# Shaping a nanobody against a putative transcriptional regulator

The target is a putative transcriptional regulator from Enterobacterales.

Target sequence: MKRDSFTNGVIDQTLHWIDENIHERVTLDDLARKTGYSKWHFQRLFYARMSITAASYIRNAKLMRSVIDLKFSDRNIISIAEKYGFSSQQSYTRTFKHVMKCTPSLCRTRCDSSLTDMAPGDVCKACRQMFSHDE

Starting nanobody, numbered sequentially along the chain: EVQLVESGGGVVQPGGSLRLSCVASRIIIRPLLVAWYRQTPGNQRDWLATITIDGKTNYADSVKGRFTVSRDNAKNTVYLQMNSLRPEDTALYYCRDEFFGYWGQGTLVTVSS

Here is the predicted structure of the unmutated complex.
Amino acid sequence: MKRDSFTNGVIDQTLHWIDENIHERVTLDDLARKTGYSKWHFQRLFYARMSITAASYIRNAKLMRSVIDLKFSDRNIISIAEKYGFSSQQSYTRTFKHVMKCTPSLCRTRCDSSLTDMAPGDVCKACRQMFSHDE
Amino acid sequence: EVQLVESGGGVVQPGGSLRLSCVASRIIIRPLLVAWYRQTPGNQRDWLATITIDGKTNYADSVKGRFTVSRDNAKNTVYLQMNSLRPEDTALYYCRDEFFGYWGQGTLVTVSS
């Protein structure tokens, strides 16, 4: 069945709740419970609107927002990991590297190909997205 | 600081067309997930459309077939093409980067004769 005004409103409230709780561990079970939908029904509605799963959305939102802390604050990486609800610096670094194709430390200090000059490698995804224009 | 700037709003007659633009002004160089919303006085913002960096789109039923979201990654700009405008489309239009959660200030669209 197609989305309607009510179901879009539920997704809006879910996105608002995720924003308010981005610094906590948030699971699909938590979101489904908040909405009163089954996990399957919630995920279907979320995907139909967002084109990504709820888990992927939350993970990517945490990582993207953490890039702001990496580039524009002096916070150490363990504190950033804790801020975004990762259980450890190691978990944060692993997840960041999987998604961004570079470590948080590298992202903070260098976001161009100069750090990979000795071998062709991917420029950090976050750096590419943030600095591929002159900004 | 991440900011989005909407532009392209104005006054148009029923049946007319407008194209809105959404440009990231500082840090976000290619927004990964952008949505358009609109708001009338006294009401919550209503979701209209979403576009991914790969160009996948989704639309609210109220605008499907009349509105088209697109992007030009070279210009770091997301567009909302609005056709067959109706008086009920009169609203303040916002774009939002869904991963960063930032809102623009909005651009006003008025549909009246």

Every structure and binding outcome described here is a computational prediction rather than a measurement.

## The CDR1 and CDR3 loops

The first trial pairs I27L with F99V, a combination expected to hurt binding badly. In the starting binder, Phe99 of CDR3 nestles among target Ile52, Tyr57, Asn60, Ala61 and Met64, while Ile27 of CDR1 has no stable partner. The variant cannot be placed reliably on the target. Valine may be too short for that largely hydrophobic patch, though this trial does not separate the two mutations. The starting design remains the running best.

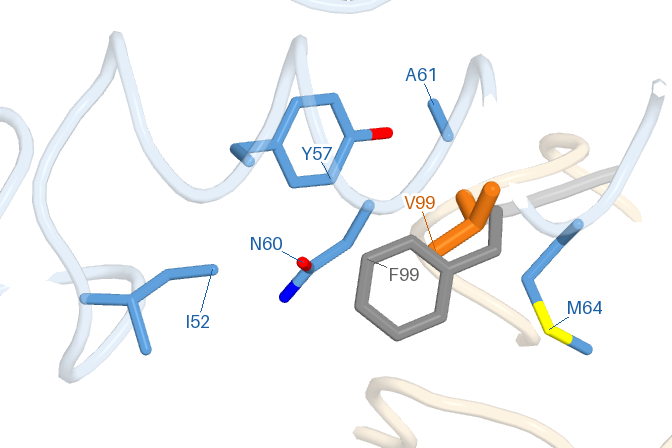
F99V beside target Ile52, Tyr57 and Met64, with the old side chain in gray, the new one in orange and target residues in blue. Each close-up shows one of several predicted models, with close polar atoms joined by dashes; the text goes by what most predictions agree on, which may be fewer bonds.

Next comes F100R, which is expected to hurt. Binder Phe100 lies against target Met64, Arg65 and Ile68, and with arginine there the binding arrangement becomes uncertain. A positive charge plausibly suits neither the nonpolar neighbors nor Arg65. Phenylalanine stays.

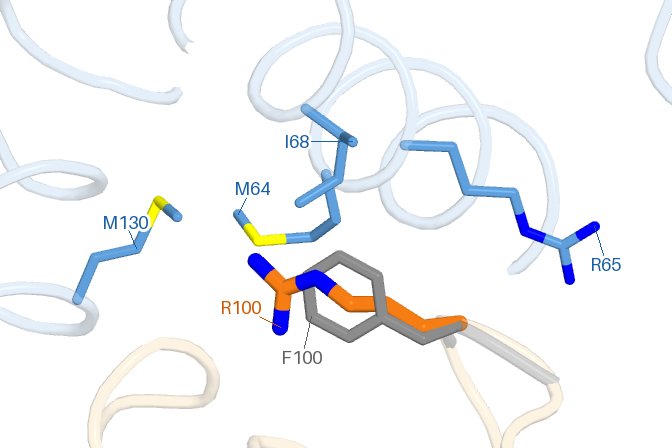
F100R overlaid near target Met64, Arg65 and Ile68.

R30E, a charge reversal in CDR1, is expected to help and joins the running best. Binder Arg30 only grazes target His133, and Glu30 has no lasting contact. The binder shifts, so that its Leu33 reaches target Met50 and its Leu32 leaves target Met64. The benefit may be indirect, since the contacts at position 30 do not explain it.

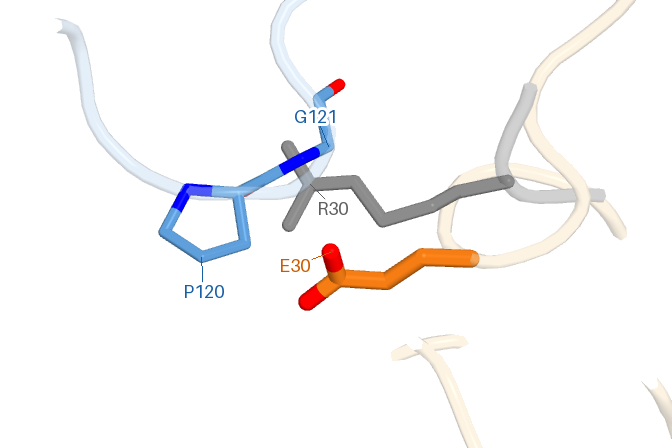
R30E overlaid near target Pro120 and Gly121.

At the same position, E30L is expected to hurt severely. Glutamate has no steady contact to lose, yet the leucine variant finds no convincing placement. Both charged residues fare better than leucine, so this may be an exposed spot that prefers a polar side chain. The binder keeps Glu30.

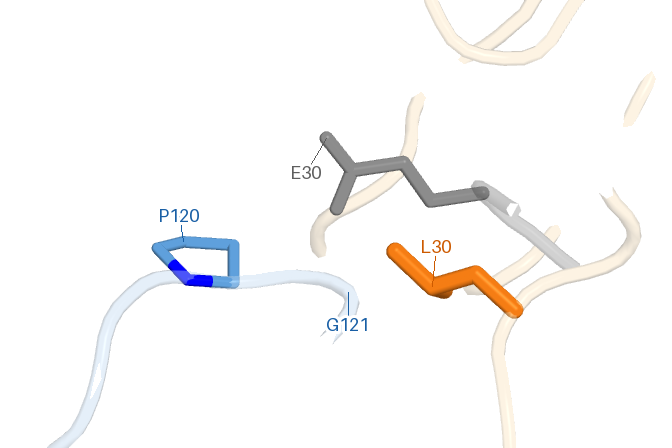
E30L overlaid near target Pro120 and Gly121.

F99I and F100L arrive together and are expected to help, so both carry forward. Binder Ile99 keeps target Tyr57 and Met64, plus a backbone hydrogen bond to Arg65, but gives up Ile52, Asn60 and Ala61. Binder Leu100 holds target Met64 and Arg65, releases Ile68 and adds its own backbone bond to Arg65. As the pose moves, binder Ile28 meets target Ile68, Phe72 and Ser113. Smaller aliphatic side chains may let both loops settle better, but neither mutation can claim the credit alone.

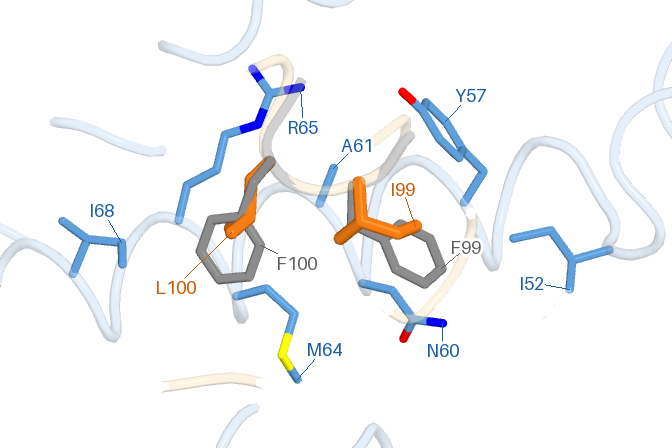
F99I and F100L with target Tyr57, Met64, Arg65 and Ile68.

With I27V, predicted binding is about unchanged. Binder Ile27 now rests on target Thr116, whereas valine just brushes Leu115, and binder Ile28 loses target Ser113. These contacts seem to matter little, and the running best keeps Ile27.

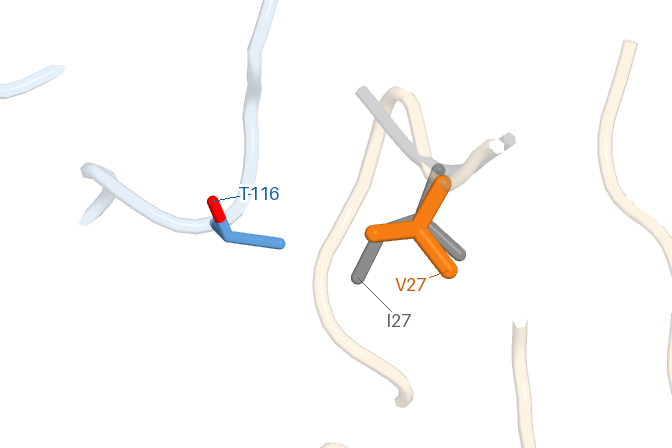
I27V beside target Thr116.

The pairing of R96Q and I99N is expected to hurt greatly and is dropped. Binder Arg96 forms a salt bridge with target Asp19, although it also sits near the like-charged Arg65. Glutamine removes that charge, while asparagine puts a polar amide where binder Ile99 meets target Tyr57 and Met64. No dependable pose emerges, and either change could be responsible.

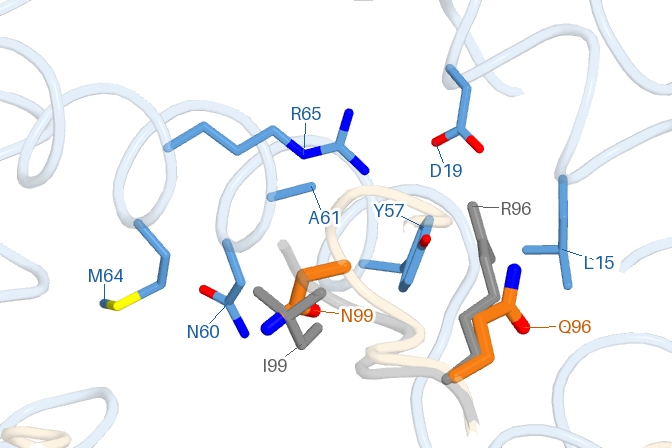
R96Q and I99N overlaid near target Asp19, Tyr57, Met64 and Arg65.

## CDR2 and CDR3 around target Arg49 and Tyr57

Combining N58A with E98N is expected to hurt a great deal. Binder Asn58, in CDR2, hydrogen bonds to target Ser51 and the backbone of Arg49, while alanine merely leans on Arg49. At binder position 98, asparagine keeps the backbone bond to target Tyr57 but loses glutamate's contact with Met50. The shifted binder picks up contacts elsewhere, yet its Arg96 no longer pairs with target Asp19. Neither mutation is kept.

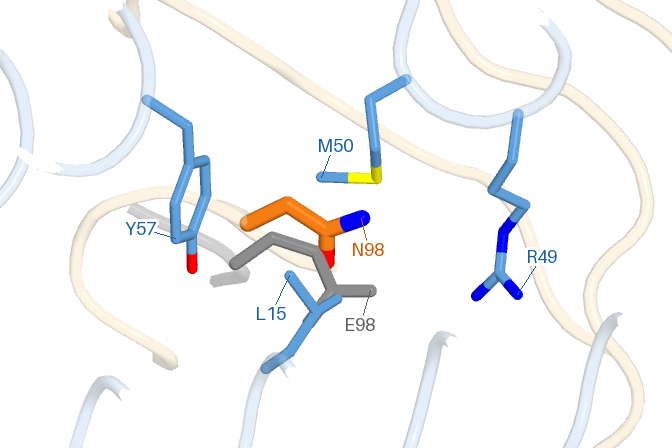
E98N among target Leu15, Arg49, Met50 and Tyr57.

Tried alone, N58A is also expected to hurt badly. A methyl group cannot replace the amide's hydrogen bonds to target Arg49 and Ser51, and the binder's placement becomes unclear. This mutation could account for the previous result, though it leaves the effect of E98N unknown. The running best retains Asn58.

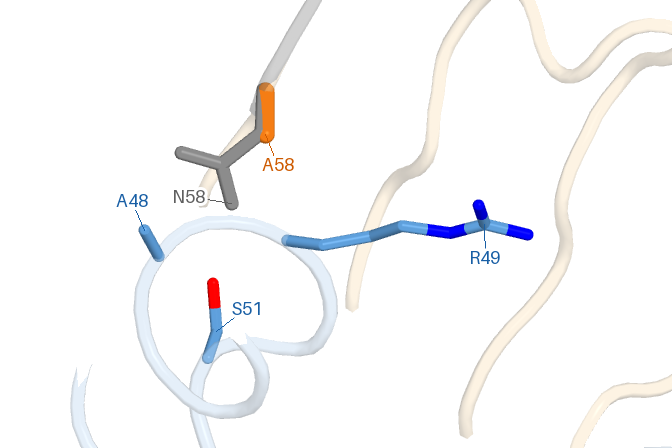
N58A overlaid near target Ala48, Arg49 and Ser51.

The next mutation, E98Y, is expected to help and enters the running best. Like glutamate, binder Tyr98 touches target Met50 and bonds through its backbone to Tyr57. It also reaches target Leu15, hydrogen bonds to Arg49 and adds a backbone bond to Arg65. Tyrosine probably suits this mixed surface because it offers both a broad ring and a polar tip.

The pose adjusts as well. Binder Tyr37 gains a hydrogen bond to target Asp12, and binder Asn58 gains one to the backbone of target Ala48. Target Arg65 loses its bond to the backbone of binder Leu100, but is no longer close to the positive charge of binder Arg96.

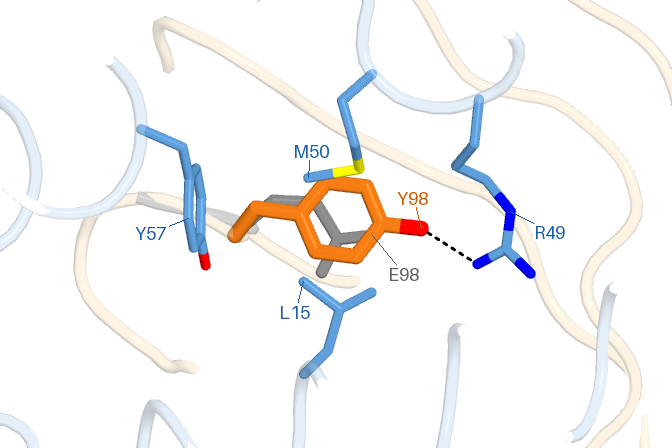
E98Y among target Leu15, Arg49, Met50 and Tyr57.

One residue along, I99W is expected to hurt. Tryptophan preserves isoleucine's contacts and adds target Ile52, Asn60 and Ala61. However, binder Leu33 parts from target Met50, and binder Asn58 loses its bond to target Ala48. The bulky ring seems to buy local contact at the expense of the fit nearby, so the binder keeps Ile99.

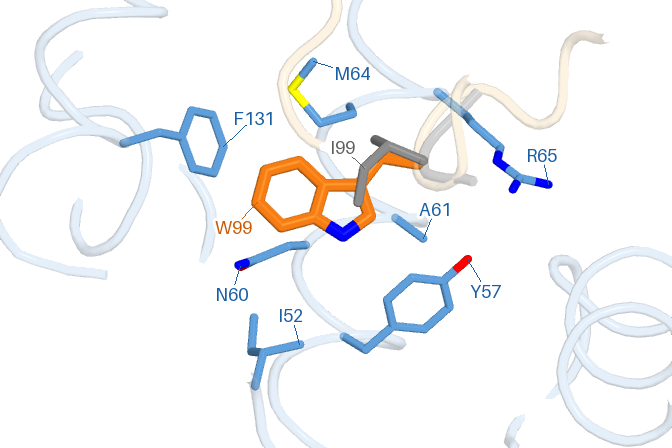
I99W with target Ile52, Tyr57, Asn60, Ala61 and Met64.

## Across CDR1 and CDR2

R26L and L33S together are expected to hurt sharply, and both are discarded. Binder position 26 has no stable target contact with either side chain. Binder Leu33, by contrast, sits against target Met50 and Tyr57, and the small, polar serine engages neither. Losing that hydrophobic contact is the likelier cause, although R26L is not tested separately.

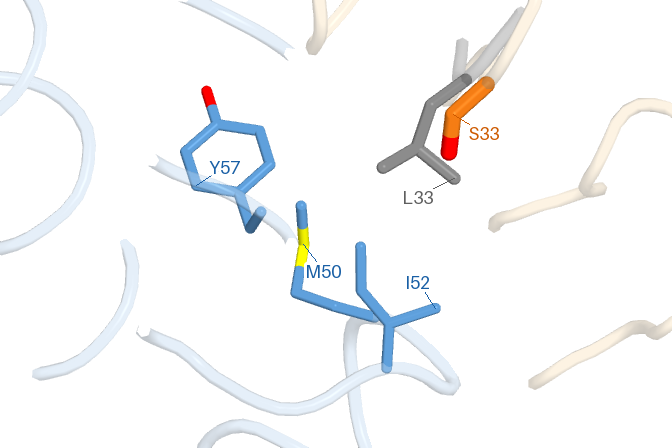
L33S beside target Met50, Ile52 and Tyr57.

A trial of L33Q with T52R is expected to hurt heavily too, leaving the running best as it is. Glutamine makes binder position 33 polar, and arginine adds length and charge where binder Thr52 only skims target Met50 and Ser51. The variant has no well-defined pose. Lost hydrophobic contact, crowding or both could explain this.

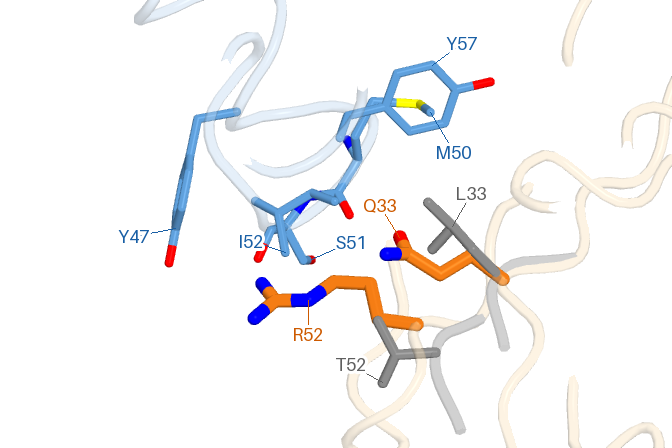
L33Q and T52R overlaid near target Met50, Ser51 and Tyr57.

I28V is expected to make little difference. Binder Ile28 now lies against target Lys71 and Met130, and valine finds Phe72 and Leu115 instead. This region appears to offer a branched hydrophobic residue more than one resting place. Isoleucine is retained.

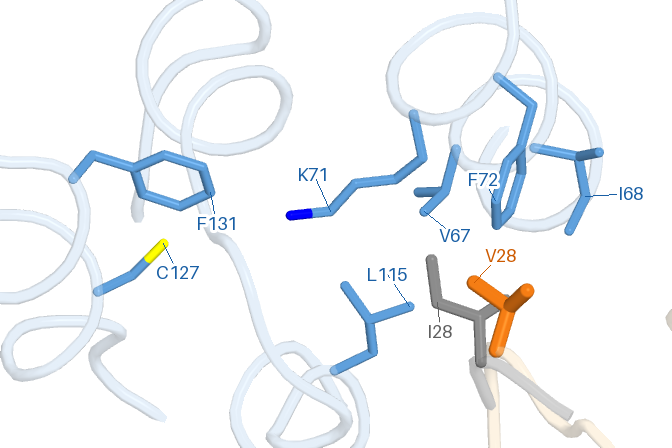
I28V with target Lys71, Phe72 and Leu115.

On its own, I27L is expected neither to help nor to hurt appreciably, and it is not adopted. The faint contact between binder Ile27 and target Met130 disappears, the pose shifts, and binder Asp61 loses a backbone bond to target Asp4. This tolerance points to F99V as the problem in the first trial, although the surrounding sequence has since changed.

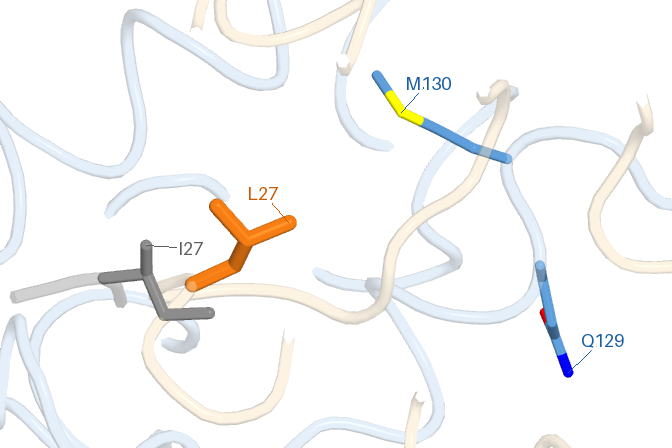
I27L near target Gln129 and Met130.

N58D is expected to hurt severely and is set aside. Binder Asn58 hydrogen bonds to target Ser51 and the backbones of Ala48 and Arg49, whereas the aspartate variant cannot be positioned with confidence. Aspartate has nearly the same shape, but it is charged and its side chain cannot donate a hydrogen bond. Together with N58A, this suggests that the site needs a neutral donor.

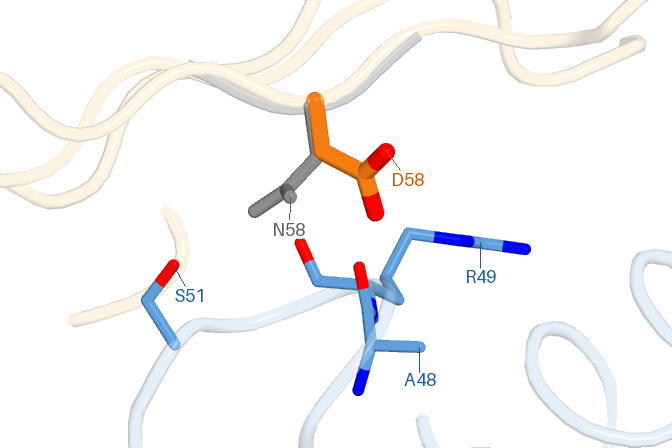
N58D overlaid near target Ala48, Arg49 and Ser51.

## The whole interface

The best design overall carries R30E, E98Y, F99I and F100L. Its interface is modelled with confidence, and it is predicted to bind far better than the starting nanobody.

Final sequence: EVQLVESGGGVVQPGGSLRLSCVASRIIIEPLLVAWYRQTPGNQRDWLATITIDGKTNYADSVKGRFTVSRDNAKNTVYLQMNSLRPEDTALYYCRDYILGYWGQGTLVTVSS

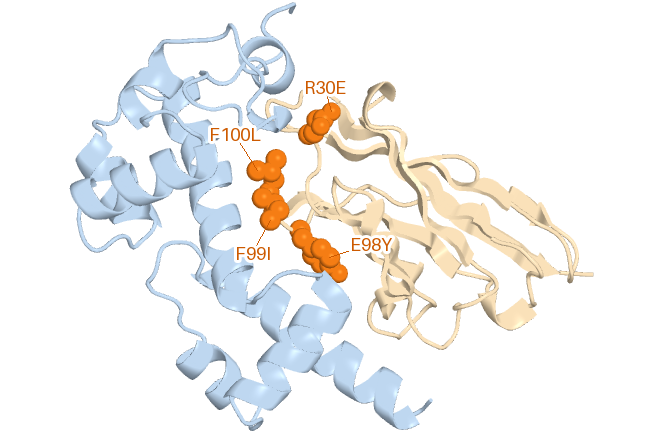
The final complex, with the target in pale blue, the binder in pale orange and the side chains that differ from the start as orange spheres.

The predictions favor a binder whose CDR3 covers target Met50, Tyr57, Met64 and Arg65, using tyrosine at 98 and medium-sized aliphatic residues at 99 and 100, with hydrophobic Leu33 of CDR1 alongside. Polar contacts surround this core: binder Asn58 bonds to target Ala48, Arg49 and Ser51, binder Tyr37 to target Asp12 and Arg49, and binder Arg96 to target Asp19. In CDR1, glutamate is the preferred residue of those tried at 30, while 27 and 28 tolerate conservative swaps.

The predictions disfavor leucine at binder position 30, alanine or aspartate at 58, tryptophan at 99 and arginine at 100. Paired mutations also warn, less conclusively, against polar residues at 33, valine or asparagine at 99, and removing the charge at 96.